Designing a minibinder against a probable molybdenum cofactor guanylyltransferase from Bradymonadales

Target sequence: MAGQPHSARLALEDAGRSDSSGQKRRSAALRAGGRLAHALSERVGYVLAGGQARRLGEDKARAQLVGGVTLLAWVTERLSPAVASWTAVGAKAGEYEDLGVRTIGDRWPGQGPLGGIATAAIDRGRGWFFVTSCDAVWARAAWVEQLWEARRSPAVVFEHQGRLEPLFGWYRAELAPDLEAAMEGGQRSVWRFLEAVGARRLDAPGEWESGQGINDPQALARARAKAQKILRGDR

Starting binder: SRERARRGLPQARAVAARAMAGEASVPEVNRFLERVGRENGLEREFAAHRANAESQGFEPREVGIIMLIFASQQLWIVANR

Co-folded model of the target and the binder:
């Protein structure tokens, strides 16, 4: 690792973002189309589906929210306008492919979400990736887009009421060596990791509510009732 | 075929997003589902899944959204076999 900090490489990649200029509008329309397609393909998402909800007595990602729709399917479908593809981080490779989502196995099983993020970073290889949990059932695609537009190396997350929201944010895959070193050194706190690497903090929107924390039957029942309202188009 | 499923997957996700926002009518959703089911050989799977949702008493708009999410899952599976 001597001689080349990861932040310097990430800064160079950030400087490469550009939209069309005004004096090239007609010609730029054809080039911007290709640039927009590349920008969309860069929006690669990972959903952390590992972890047991002991009080639920089942795999949380497969818990049904409404009409046979799992938490995993609900979250990924609601956020898909802002994310071009999804990979789940589960207990083992292939675990959720019967549900229509590519799945990789967490390289640090049972060690919390930082290991899942590290696993995603290694799988991504280079570039930006989005991280959410499978229980972020109230998150909105517009918030993913807001963080995307505010992206700055090496990561961007919301801050809400003085606390980071680390499981809803964009990360650079080039963080993988730092994530691996943190896991090997015993770090398990995502917010401490984000502080250490200088992640950007964006004020959460005023209506912020991720829904994360569906860990018992009462929380699941409340989520089910609210999901029914959303299907009806209320509020 | 894999090619048709690959084309249909982003369409299903777009229609699902609009339907969840209240911006797609039940007839529009049903015509889309009928077309992609036929194009991808999924008519039997879609009919069974719809019947199951209807038997649980979901309203037509709710059934449509449930079906769009199911369609996305099935199209992904076909595209990646």

Every structure and every shift in binding described here comes from computation, with no measurement behind it.

The first round makes the change Gln73→Lys in the binder's helix 4, and it is predicted to be beneficial. The glutamine rests against target Leu99. The lysine instead forms a salt bridge with target Glu77, hydrogen bonds to Thr76 and lies along Ala73, Gly100 and Val101. A positive charge beside that glutamate is a likely source of the gain, though the pose also shifts and alters contacts elsewhere. This design becomes the current lead.

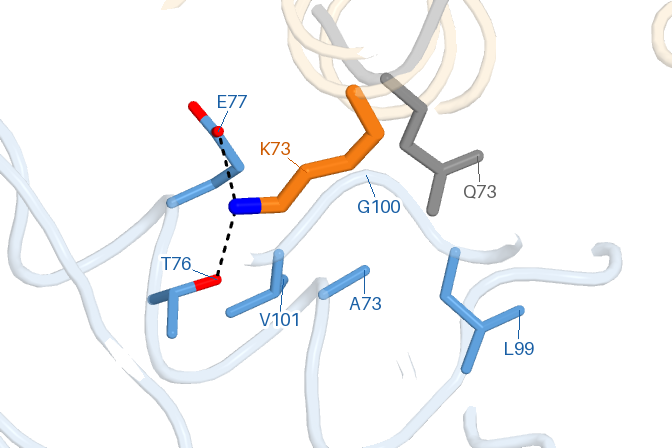
Gln73→Lys with target Ala73, Thr76, Glu77, Leu99, Gly100 and Val101, showing the old side chain in gray, the new one in orange and target residues in blue. In every panel, a dashed line is a polar contact in that particular model; the discussion ignores those that don't recur across predictions.

Next is Ile77→Lys, also in helix 4, and predicted affinity is far lower. The isoleucine sits against target Gly100. The lysine keeps that contact and hydrogen bonds to the backbone of target Asp98, so the contacts alone don't explain the loss. Perhaps a flexible, charged chain covers this spot less well than a hydrophobic one. The binder keeps Ile77.

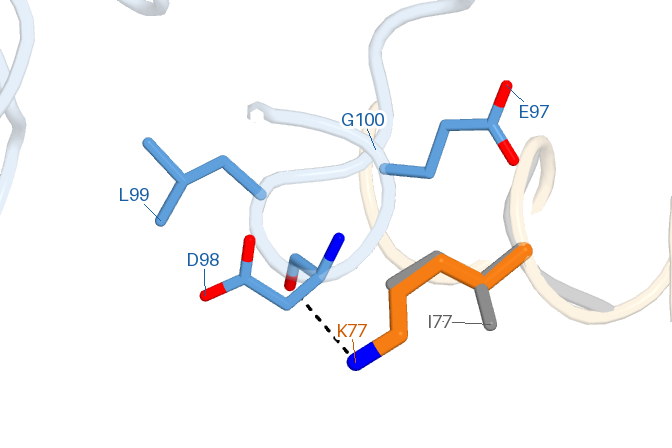
Ile77→Lys beside target Glu97, Asp98, Leu99 and Gly100.

With Ala16→Leu in helix 1, the binder is predicted to bind more tightly. The alanine has no lasting contact with the target, while the leucine just reaches target Glu77, and binder Arg13 gains a salt bridge to that same glutamate. The larger side chain may help seat helix 1. Leu16 joins the current lead.

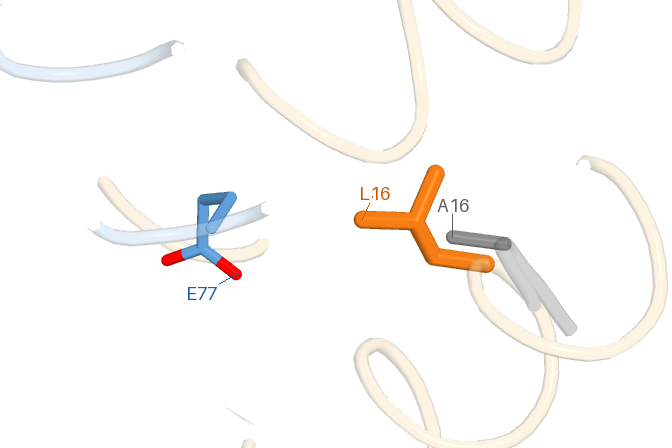
Ala16→Leu next to target Glu77.

Lys73→Arg is inferior by the score. Arginine preserves the salt bridge to target Glu77 and adds a hydrogen bond to the Gly100 backbone, but gives up the bond to Thr76 and the contact with Val101. Charge alone is apparently not enough, and lysine's compact tip may fit better than the broad guanidinium group. Lys73 stays.

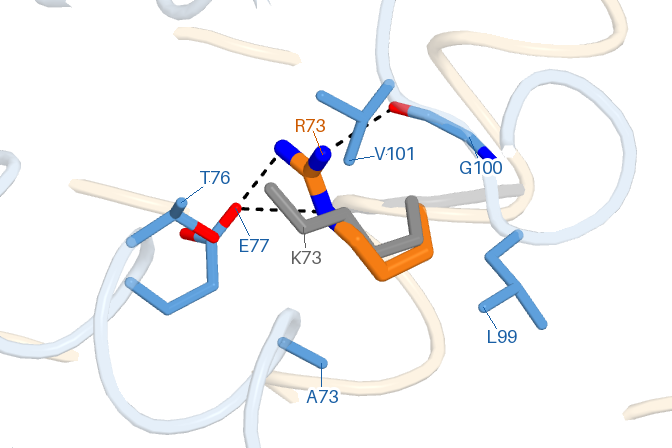
Lys73→Arg among target Ala73, Thr76, Glu77, Leu99, Gly100 and Val101.

Ile66→Gln, in helix 4, is a predicted loss. The isoleucine meets target Gly67, Val69 and Leu231, and the glutamine trades Gly67 for Val66. These neighbours are nonpolar and the amide finds no hydrogen bond, which probably accounts for the result. The change is dropped.

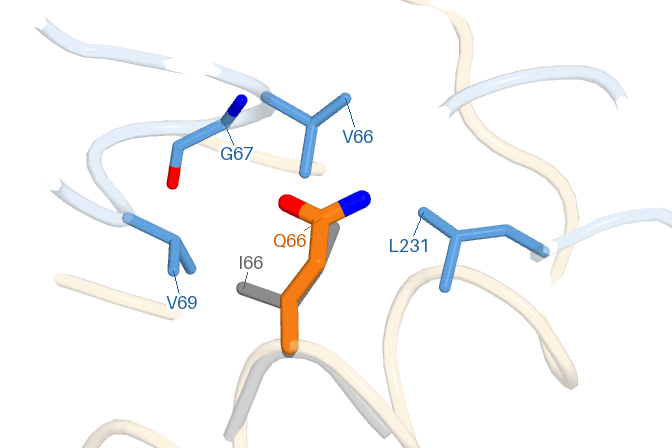
Ile66→Gln with target Val66, Gly67, Val69 and Leu231.

Back in helix 1, Met20→Lys is predicted to be neutral. The methionine only grazes target Arg78 and Ile230, and the lysine only grazes Arg78. Neither seems to contribute much, and the current lead stands.

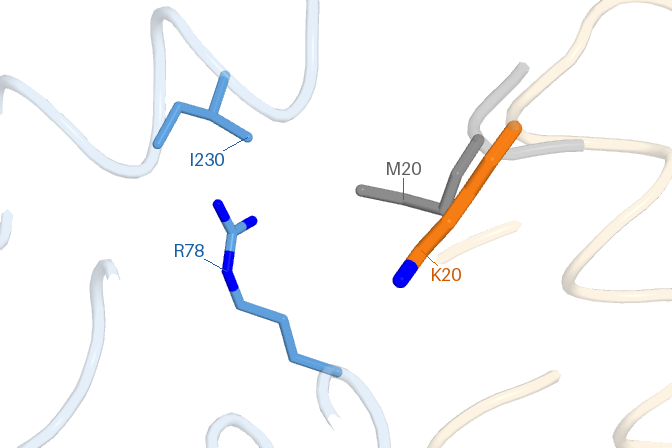
Met20→Lys near target Arg78 and Ile230.

The next round combines Glu62→Gln/Ser72→Tyr/Trp76→Gln in helix 4, for a large predicted loss. In the current lead, Glu62 touches target Leu231 and forms a salt bridge with Arg232, Ser72 hydrogen bonds to Glu77, and Trp76 spreads over Glu97, Gly100, Val101 and Arg102. The variant cannot be placed reliably on the target, so its contacts are unknown. Lost charge, crowding at position 72 or the missing aromatic ring could each be responsible. None of the changes is kept.

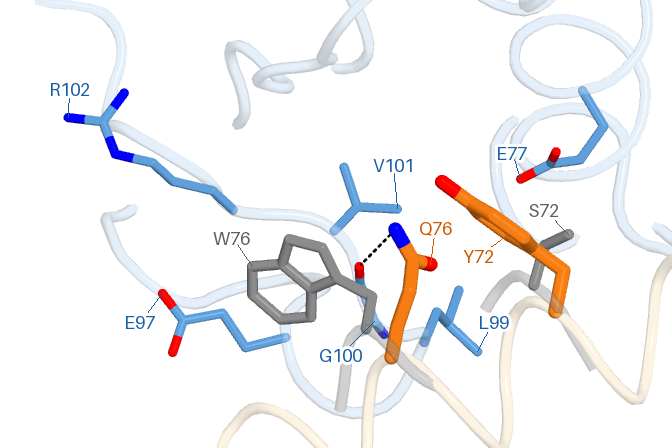
Trp76→Gln and Ser72→Tyr with target Glu77, Glu97, Leu99, Gly100, Val101 and Arg102.

Arg61→Lys, in helix 4, leaves predicted affinity about the same. The arginine hydrogen bonds to the backbone of target Leu231, whereas the lysine makes no persistent contact. That bond appears to be worth little, and the current lead is unchanged.

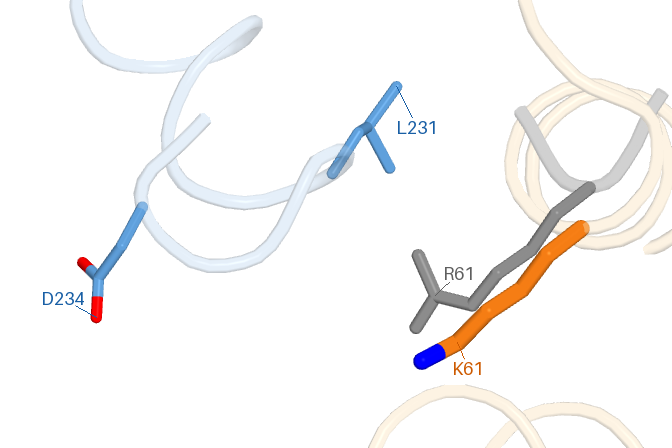
Arg61→Lys near target Leu231 and Asp234.

Glu3→Arg/Met20→Trp/Ala21→Glu, all in helix 1, is superior by the score. Positions 3 and 21 stay clear of the target before and after. Where Met20 makes only glancing contact, the tryptophan lies against target Trp74, Arg78 and Ile230 and hydrogen bonds to the Glu77 backbone. Binder Ala17 also settles against target Pro81, though a few contacts elsewhere disappear. The large indole ring is a plausible cause of the gain, but it is not tested alone. All three changes enter the current lead.

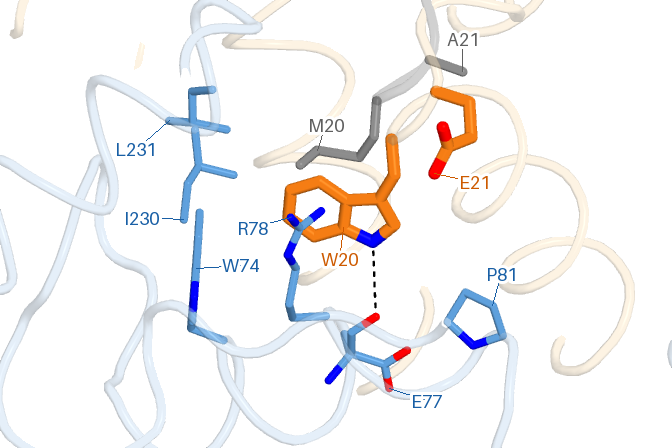
Met20→Trp and Ala21→Glu with target Trp74, Glu77, Arg78, Pro81, Ile230 and Leu231.

For Asn52→Tyr in helix 3, the predicted effect is neutral. The asparagine brushes target Gly67 and Gly68, and the tyrosine covers them more fully. Extra contact with this loop brings no evident benefit, so Asn52 remains.

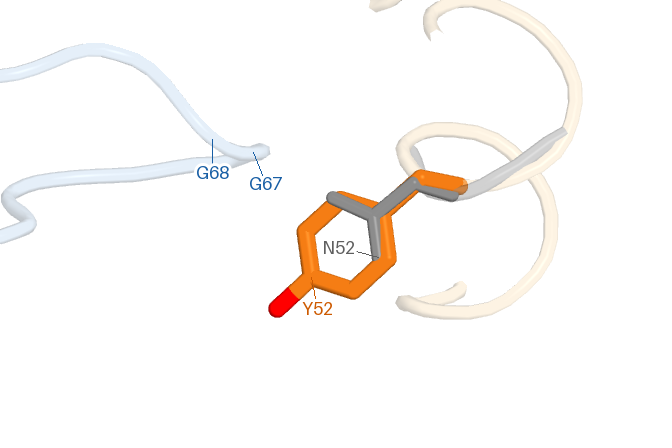
Asn52→Tyr beside target Gly67 and Gly68.

Leu16→Lys is predicted to bind more weakly. The leucine simply leans on target Glu77, while the lysine adds a salt bridge to it and hydrogen bonds to its backbone and to Ser80. However, binder Arg13 loses its own salt bridge to Glu77, and binder Trp20 loses its backbone bond there. The lysine seems to compete for a partner that is already well served, and Leu16 is retained.

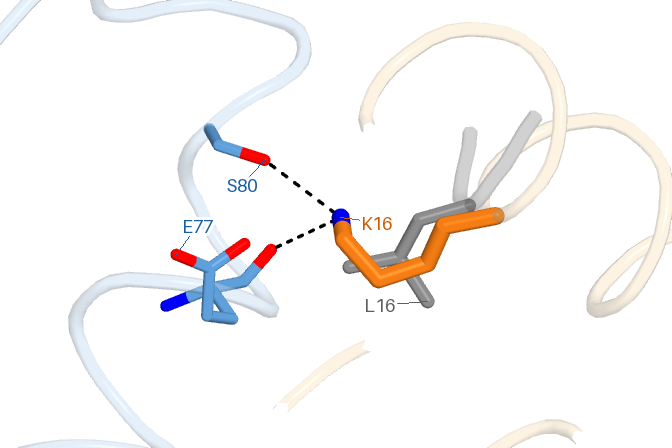
Leu16→Lys with target Glu77 and Ser80.

Ala17→Leu/Trp20→Tyr/Lys73→Arg is predicted to be strongly deleterious. Position 17 loses target Pro81, and the tyrosine only skims target Trp74 and Arg78, without the tryptophan's Ile230 contact or hydrogen bond. Arg73 again fails to bond with target Thr76. That change is unfavorable by itself in an earlier round, and the looser helix 1 contacts probably add to the cost. The current lead is kept.

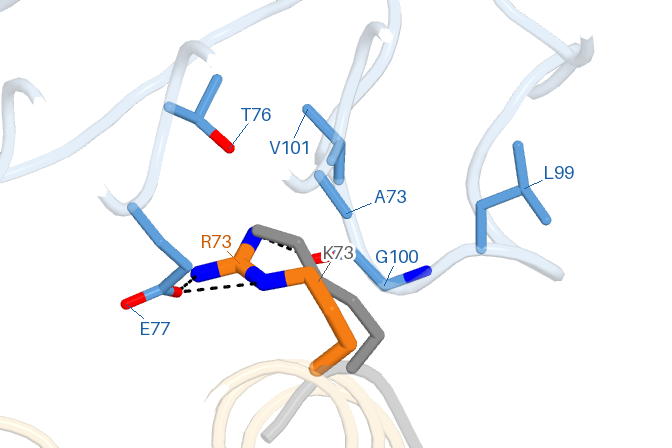
Lys73→Arg with target Ala73, Thr76, Glu77, Leu99, Gly100 and Val101.

Predicted affinity is much lower with Trp20→Thr/Phe58→Asn/Trp76→Glu. In a shifted pose, the threonine still touches target Trp74 and hydrogen bonds to Arg78, but misses Ile230. Phe58, in a binder loop, covers target Val66, Gly67 and Leu231, of which the asparagine keeps only Gly67. The glutamate loses the whole Trp76 patch, possibly repelled by target Glu97. Removing so much aromatic surface is the likely problem, though no single change can be blamed. The variant is set aside.

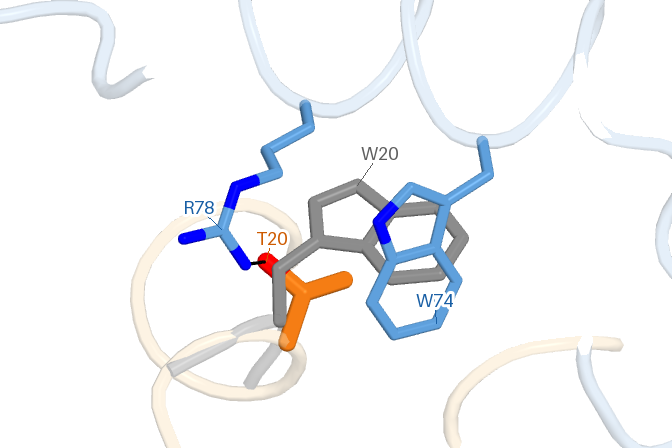
Trp20→Thr with target Trp74 and Arg78, the old binder superimposed on the new pose.

Arg61→Leu makes no real difference by the score. The hydrogen bond to the target Leu231 backbone gives way to a faint contact with Arg235. Together with the lysine result, this suggests a tolerant position. Arg61 stays in place.

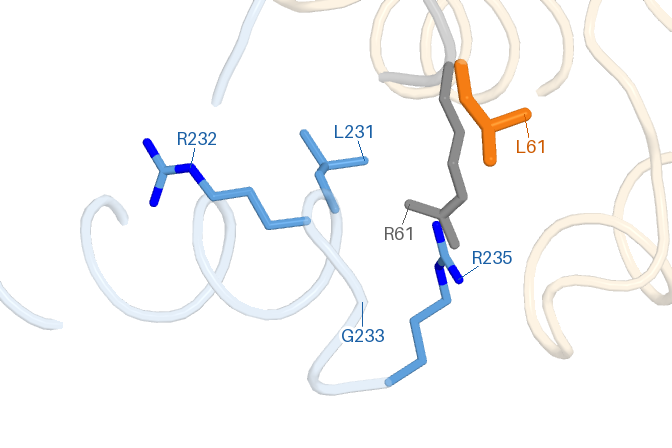
Arg61→Leu near target Leu231, Arg232, Gly233 and Arg235.

Ala17→Val/Ala53→Gly/Phe58→Ala gives a large predicted loss. The valine keeps the contact with target Pro81. The glycine gives up a light touch on target Gly67 and may loosen helix 3, while Ala58 reaches none of the phenylalanine's partners. Binder Trp20 also loses its hydrogen bond. The missing Phe58 ring is the most obvious suspect, but it is not isolated here, and these changes are discarded.

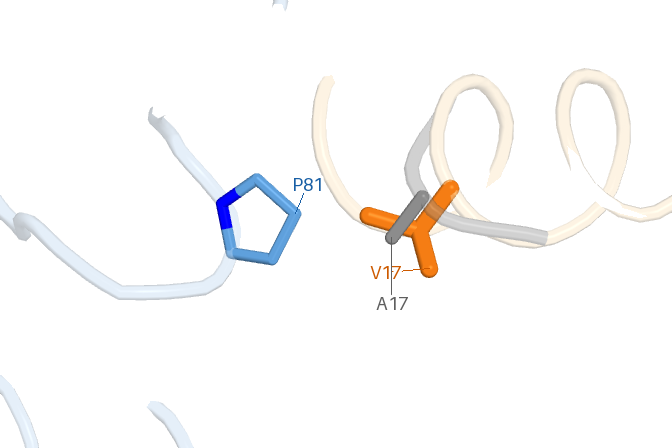
Ala17→Val against target Pro81.

The best design overall carries Glu3→Arg/Ala16→Leu/Met20→Trp/Ala21→Glu/Gln73→Lys. It is predicted to bind far more tightly than the starting binder, with a confidently modelled interface.

Final binder: SRRRARRGLPQARAVLARAWEGEASVPEVNRFLERVGRENGLEREFAAHRANAESQGFEPREVGIIMLIFASKQLWIVANR

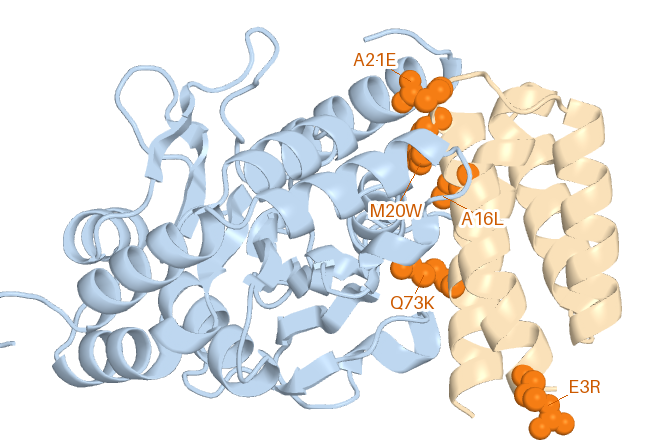
The final complex, with the target in pale blue, the binder in pale orange and side chains that differ from the start as orange spheres.

The predictions favor a binder that surrounds target Glu77, with salt bridges from Lys73 and Arg13 and nonpolar contact from Leu16 and Ile69. They also favor hydrophobic side chains at binder position 66, facing target Val69 and Leu231, and at position 77, over target Gly100. Aromatic rings appear to carry the rest: Trp20 against target Trp74, Arg78 and Ile230, Phe58 against Val66, Gly67 and Leu231, and Trp76 across Glu97 and Gly100 to Arg102. The evidence for those rings comes only from combined changes.

Binder positions 52 and 61 tolerate the substitutions tried. The predictions argue against lysine at 16 or 77, arginine at 73, glutamine at 66, and combinations that strip away the aromatic rings. On this target, an added hydrogen bond or salt bridge is no guarantee of a predicted gain, especially when it displaces an existing one.